Side-chain substitutions in a nanobody designed against high-potential iron-sulfur protein

The target, high-potential iron-sulfur protein from Chromatiaceae: VPANAVTESDPAAVALKYHRDAASSERVAAARPGLPPEEQHCENCQFMNPDSAAADWKGCQLFPGKLINLSGWCASWTLRAG

The starting nanobody (VHH): EVQLVESGGGQVETGGSLRLSCQASGSIEDLLLVAWFRQRPGKEREFVATIITFNGGTTYGSSVKGRFTISRDNAKSTVYLQMNSLKPEDTAVYYCYAAYEKGNSWGQGTQVTVSS

Backbone model:
Amino acid sequence: VPANAVTESDPAAVALKYHRDAASSERVAAARPGLPPEEQHCENCQFMNPDSAAADWKGCQLFPGKLINLSGWCASWTLRAG
Amino acid sequence: EVQLVESGGGQVETGGSLRLSCQASGSIEDLLLVAWFRQRPGKEREFVATIITFNGGTTYGSSVKGRFTISRDNAKSTVYLQMNSLKPEDTAVYYCYAAYEKGNSWGQGTQVTVSS
């Protein structure tokens, strides 16, 4: 786990309901549009920035200077246009 | 450093309404999100609601969804929490929180007391 990974107890992470493992998240109850909930991950989110060398840990517009896990999810998940 | 000042707390009967305000020292548009948290007696601080500043998207805690509404007025640098259908369980100190690129800030808290 990178030193600058988002901590799930961080108030910003709590506010966005971020989890490193989307299976632990509220994505089913949230039912955000664009994909079935079980397919929603940071990897296909509009806010993910693929500008880190780490394979599973990338930047996110909503967590400046920190990394989210590509298998994660948060309540602002938005299907990446493509 | 962004300063946050909450107001609007007070005492209200069950079923009543209150509106909390959180005034930021700078433009709301310079923040990434503004959120409300609360701390009930004997409990840890818990999430209530958040608004994402660049698109206005909102998220609510399950216990308040449908009763509380977060909103903003960019011209007044203020975020609001409209609390309707209040219950004794909503009695808490409500804290405003903001996250931004250079850090984060908490307000001092405002007491909400819902009597039965």

The site centers on a helical stretch of the target containing Pro11, Ala12, Val14, Ala15 and Leu16, with the loop residues Lys17, Phe47 and Pro64 alongside. The nanobody meets this largely nonpolar surface with all three CDR loops and with its framework residues Phe37, Phe47 and Trp106. Its numbering is sequential and follows no antibody scheme. All structures and effects described here are computed predictions, and real binding may differ. Each variant is compared with the baseline, the best design up to that point, which is initially the starting nanobody.

The first variant is Tyr97→Asp in CDR3, where the binder's tyrosine rests against Pro11 and Ala12 of the target helix. It underperforms in silico. The aspartate makes no consistent contact, and the nanobody adopts a different pose. A short, charged side chain is probably a poor substitute for a ring covering nonpolar residues.

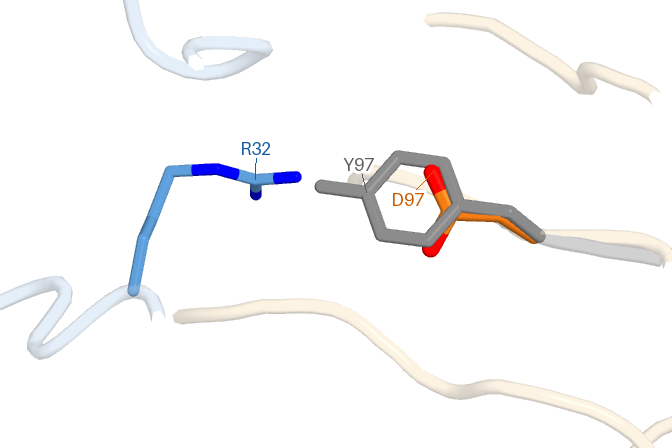
Tyr97→Asp and target Arg32, with the baseline overlaid on the new pose; close-ups show the old side chain in gray, the new one in orange and target residues in blue. Only one of the repeated predictions is pictured each time, with dashes for its possible hydrogen bonds; the discussion ignores those that don't recur across predictions.

In CDR1, the binder's Leu32 lies against target Pro64. The substitution Leu32→Trp is computed to be strongly unfavorable. No reliable binding arrangement emerges, possibly because the indole needs more room than this spot offers.

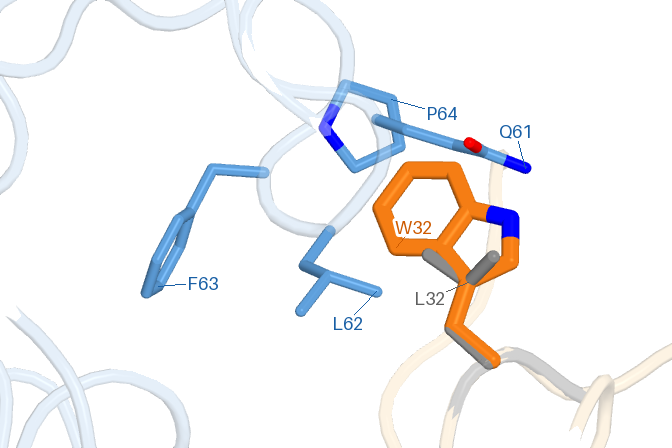
Leu32→Trp overlaid on the baseline pose, with target Gln61, Leu62, Phe63 and Pro64.

Glu101→Arg reverses the charge of a CDR3 residue that also touches target Pro64. The predicted effect is neutral, and the baseline keeps glutamate. Arginine makes the same contact, which suggests that the proline meets the hydrocarbon portion of either side chain and that the charge matters little.

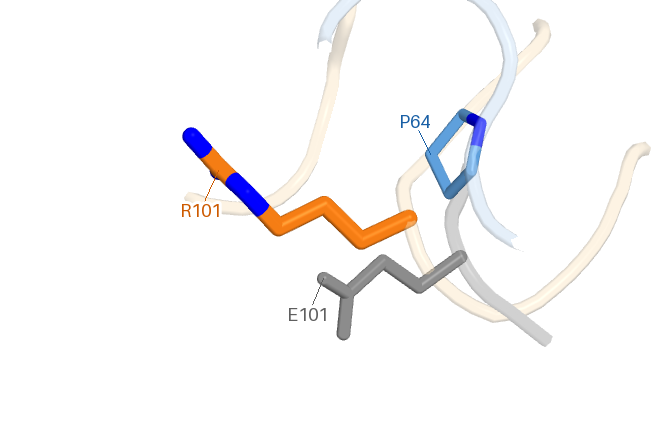
Glu101→Arg beside target Pro64.

Leu32→Phe puts a smaller ring than tryptophan's in place of the binder leucine on target Pro64. The modelled interface deteriorates sharply, and the nanobody's placement becomes uncertain. Since phenylalanine is also hydrophobic, shape is the likelier problem.

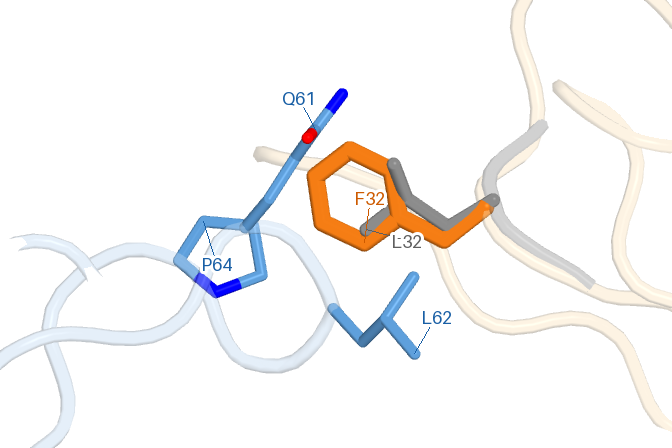
Leu32→Phe overlaid on the baseline pose, with target Gln61, Leu62 and Pro64.

Ile52→Leu exchanges one isomer for another in CDR2, where the binder's isoleucine contacts target Leu16. The predicted effect is negative. The leucine has no lasting contact with the target, and the pose shifts. Moving the branch one carbon farther from the backbone may be enough to disturb the local fit.

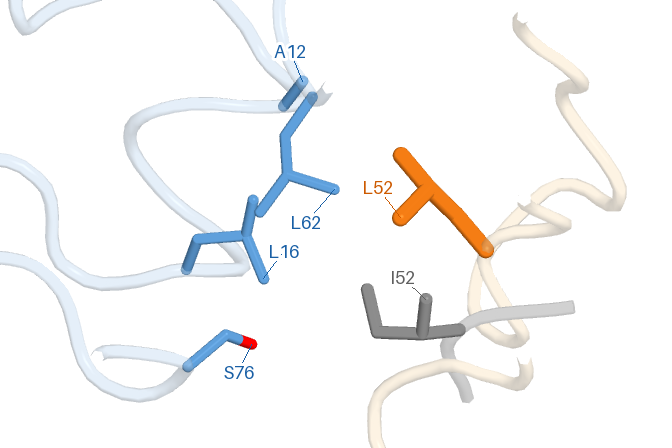
Ile52→Leu among target Ala12, Leu16, Leu62 and Ser76.

Tyr97→Val replaces the binder's ring over target Pro11 and Ala12 with a small nonpolar group. This variant underperforms badly in silico and yields no dependable pose. Valine presumably cannot reach across the surface that tyrosine covers.

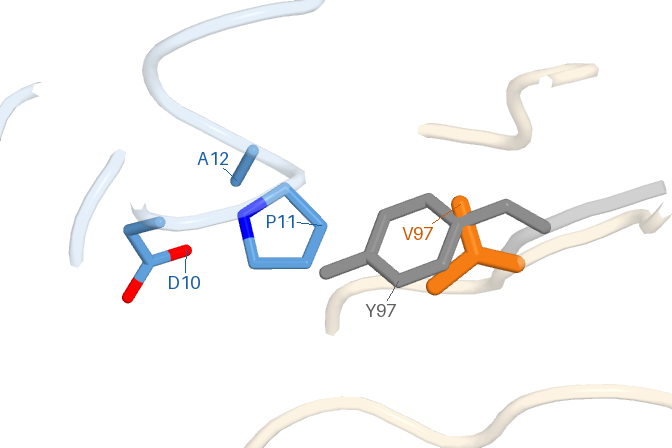
Tyr97→Val near target Asp10, Pro11 and Ala12.

With Leu32→His, the binder residue facing target Pro64 becomes a compact, polar ring. The predicted effect is strongly negative, leaving the geometry of the complex unresolved. Even a small ring seems unable to stand in for the branched leucine.

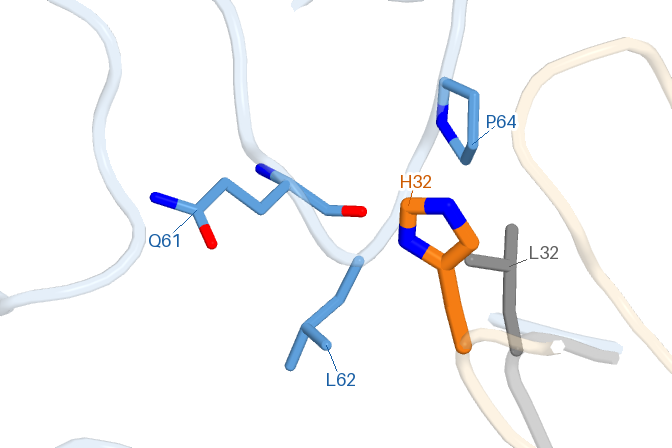
Leu32→His near target Gln61, Leu62 and Pro64.

Leu32→Tyr trades the same leucine, next to target Pro64, for a ring bearing a hydroxyl. It is computed to be highly unfavorable, again without a trustworthy pose. Rings often stack well on proline, but these results suggest that this position cannot accommodate one, whatever its polarity.

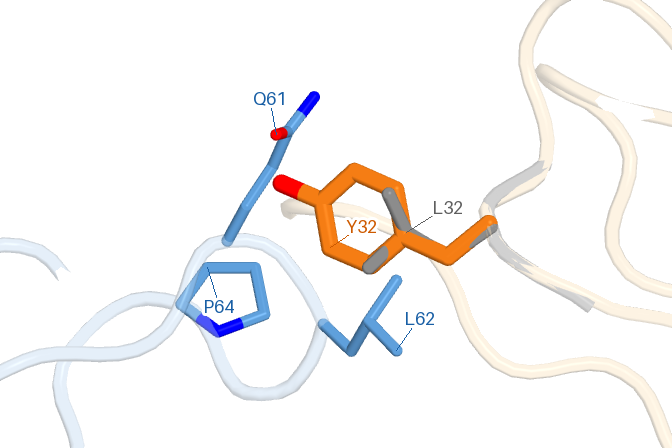
Leu32→Tyr overlaid on the baseline pose, with target Gln61, Leu62 and Pro64.

Tyr97→Arg offers a long, positively charged side chain where the binder's tyrosine covers target Pro11 and Ala12. The modelled interface deteriorates severely, and no convincing arrangement is found. Arginine has the reach, but its flexible, charged end probably suits this nonpolar patch poorly.

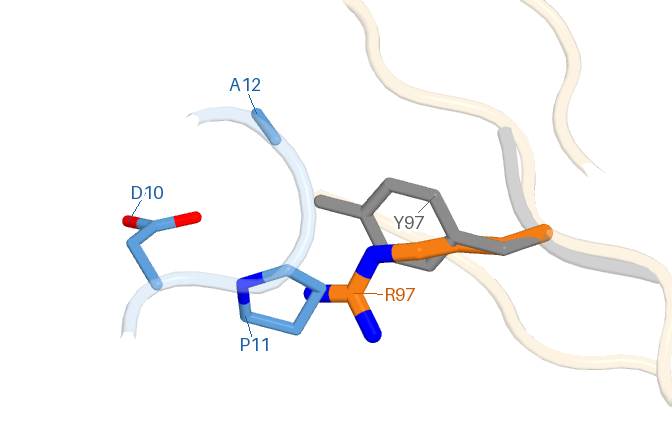
Tyr97→Arg overlaid on the baseline pose, with target Asp10, Pro11 and Ala12.

In CDR2, the binder's Phe54 sits against the target's Phe47. Phe54→Tyr adds only a hydroxyl, and the variant falls far below the baseline in silico. Its pose is too uncertain to reveal a cause, although the hydroxyl may be crowded or buried without a hydrogen-bonding partner.

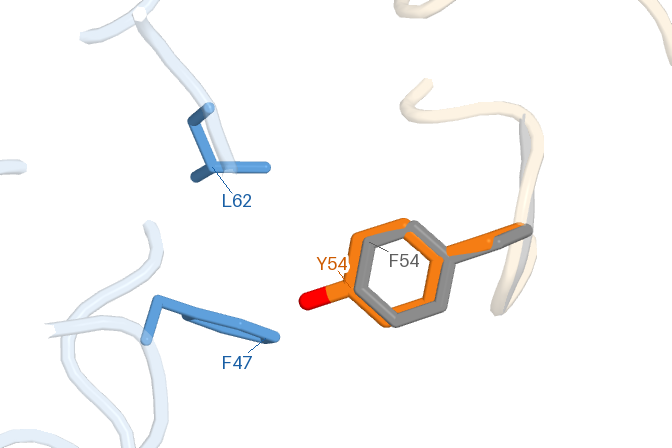
Phe54→Tyr overlaid on the baseline pose, with target Phe47 and Leu62.

Thr59→Lys alters another CDR2 residue, one that touches target Lys17. The predicted effect is heavily negative, with no well-defined complex. Repulsion between the lysines is a plausible cause, as is the extra length.

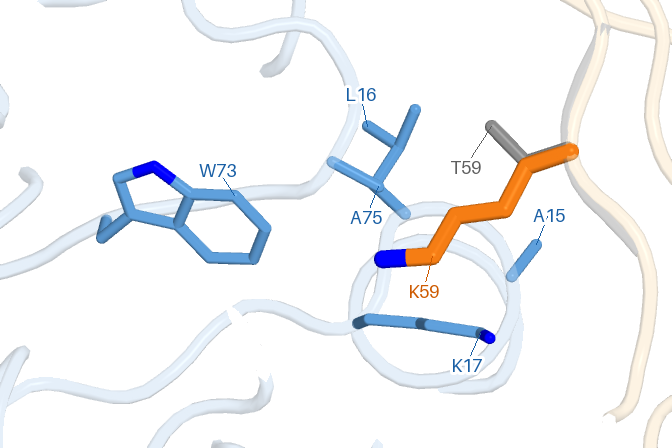
Thr59→Lys overlaid on the baseline pose, with target Ala15, Leu16, Lys17 and Ala75.

Tyr97→Trp enlarges the binder's aromatic contact with target Pro11 and Ala12. The substitution is computed to be very unfavorable, and the nanobody cannot be placed reliably. With smaller, charged and larger replacements all faring worse, the position appears to depend on tyrosine's particular shape and chemistry.

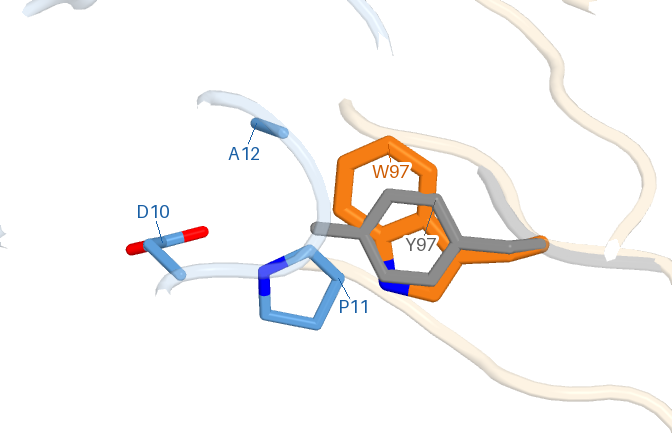
Tyr97→Trp overlaid on the baseline pose, with target Asp10, Pro11 and Ala12.

Gly57→Asp adds a side chain at a CDR2 position that has no regular contact with the target. The variant outperforms in silico and becomes the baseline. The aspartate forms a salt bridge with Arg32, in a target loop. The gain likely comes from pairing opposite charges without giving up an existing contact.

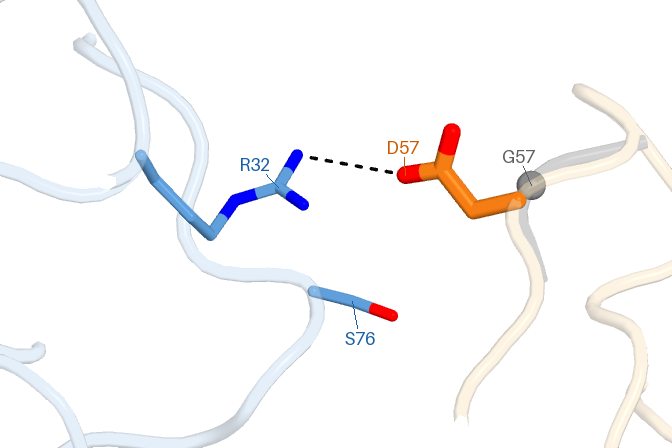
Gly57→Asp with target Arg32 and Ser76.

On this baseline, Leu33→Phe enlarges a CDR1 residue that rests on target Leu16. The modelled interface improves, and the substitution is kept. The ring holds on to Leu16 and also covers target Ala12 and Ala15, whose small side chains probably leave room for it. Nearby, the binder's Thr50 gains a hydrogen bond to the backbone of target Ala15, while its Ile52 exchanges target Leu16 for Ser76.

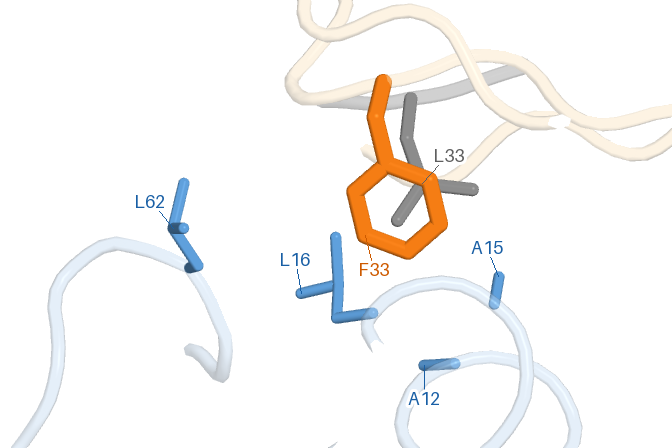
Leu33→Phe with target Ala12, Ala15, Leu16 and Leu62.

The binder's Leu32 now touches target Leu62 as well as Pro64. Leu32→Thr, which makes it shorter and more polar, has a negative predicted effect and is not kept. Threonine retains Leu62 but loses Pro64, and a new contact between binder Ile52 and target Leu62 does not make up the difference. Leucine seems long enough to reach the proline while avoiding the awkward shape of a ring.

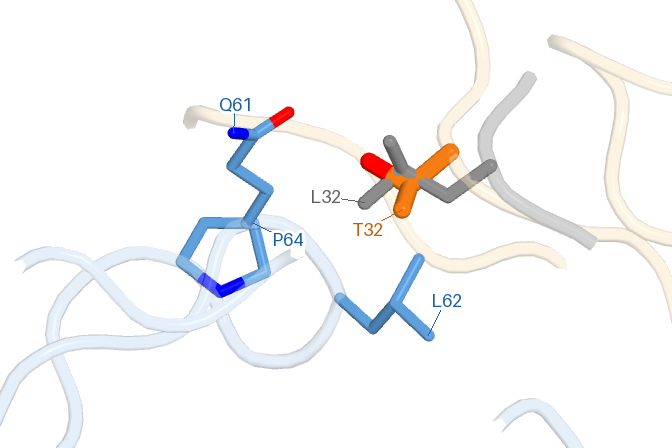
Leu32→Thr near target Gln61, Leu62 and Pro64.

Ala99→Tyr places a large side chain at a CDR3 position where alanine makes no persistent contact. The substitution is computed to be favorable and joins the baseline. The tyrosine lies against target Ala12 and Phe63, apparently filling space between the helix and a loop. The binder's Tyr97 also gains a hydrogen bond to the backbone of target Ala12, although its Ile52 loses contact with target Ser76.

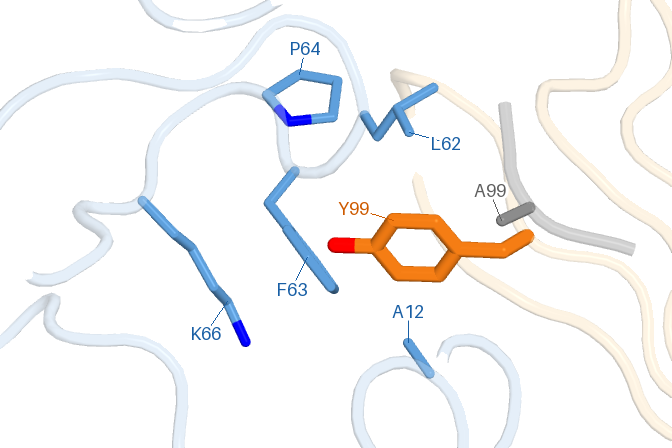
Ala99→Tyr with target Ala12, Leu62, Phe63, Pro64 and Lys66.

Thr50→Tyr replaces the CDR2 threonine that is hydrogen-bonded to the backbone of target Ala15. The modelled interface deteriorates greatly, so the baseline stands. Tyrosine contacts target Ala15 and Leu16 and forms a hydrogen bond with Ser76, but the backbone bond disappears. The binder's Phe47 also loses target Val14, and its Thr59 loses target Lys17 and Ala75. The bulky ring probably makes its own contacts by prying its neighbors away.

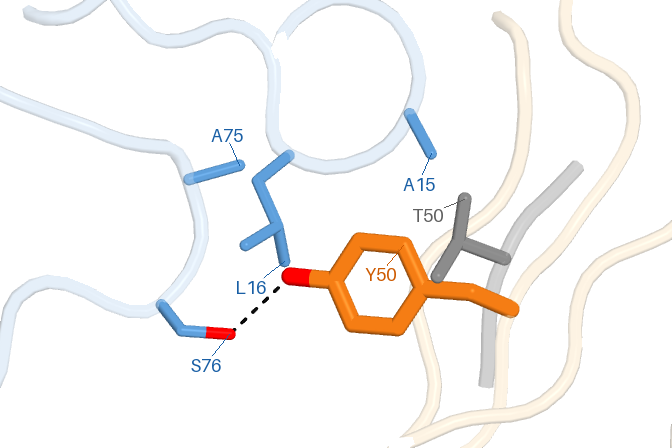
Thr50→Tyr with target Ala15, Leu16, Ala75 and Ser76.

The best design overall is Leu33→Phe + Gly57→Asp + Ala99→Tyr. It far outperforms the starting nanobody in silico, and its interface is predicted with confidence.

Its sequence: EVQLVESGGGQVETGGSLRLSCQASGSIEDLLFVAWFRQRPGKEREFVATIITFNGDTTYGSSVKGRFTISRDNAKSTVYLQMNSLKPEDTAVYYCYAYYEKGNSWGQGTQVTVSS

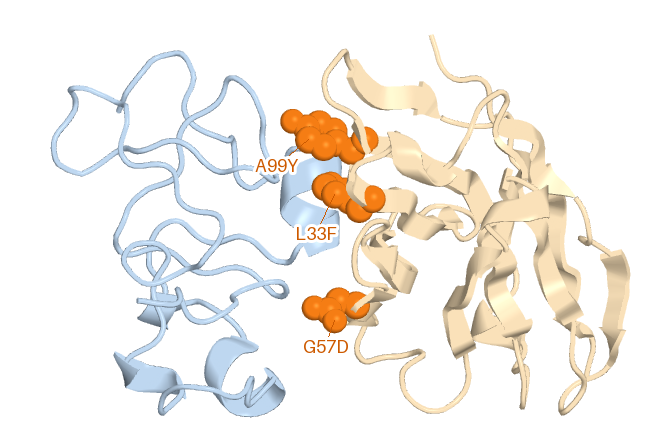
The final complex, with the target in pale blue, the binder in pale orange and the substituted side chains as orange spheres.

For this target, the predictions favor a binder that covers the helix from Pro11 to Leu16 with aromatic side chains. The binder's Phe33 and Tyr97 do this together with the framework residues Phe37, Phe47 and Trp106, which were not varied, and Tyr99 extends the coverage to target Phe63. The loops are best met by binder Leu32 on target Pro64, binder Phe54 on target Phe47, and an aspartate at binder position 57 opposite target Arg32. Small threonines suit binder positions 50 and 59, the former bonding to the helix backbone and the latter touching target Lys17 and Ala75. Binder position 101 accepts either glutamate or arginine.

In the binder, the predictions argue against rings or threonine at position 32, tyrosine at 50 or 54, lysine at 59, and any of the tested replacements for Tyr97. They also prefer isoleucine to leucine at 52, at least in the starting design. Added bulk is favored where there appears to be space to fill, and disfavored where it displaces contacts already in place.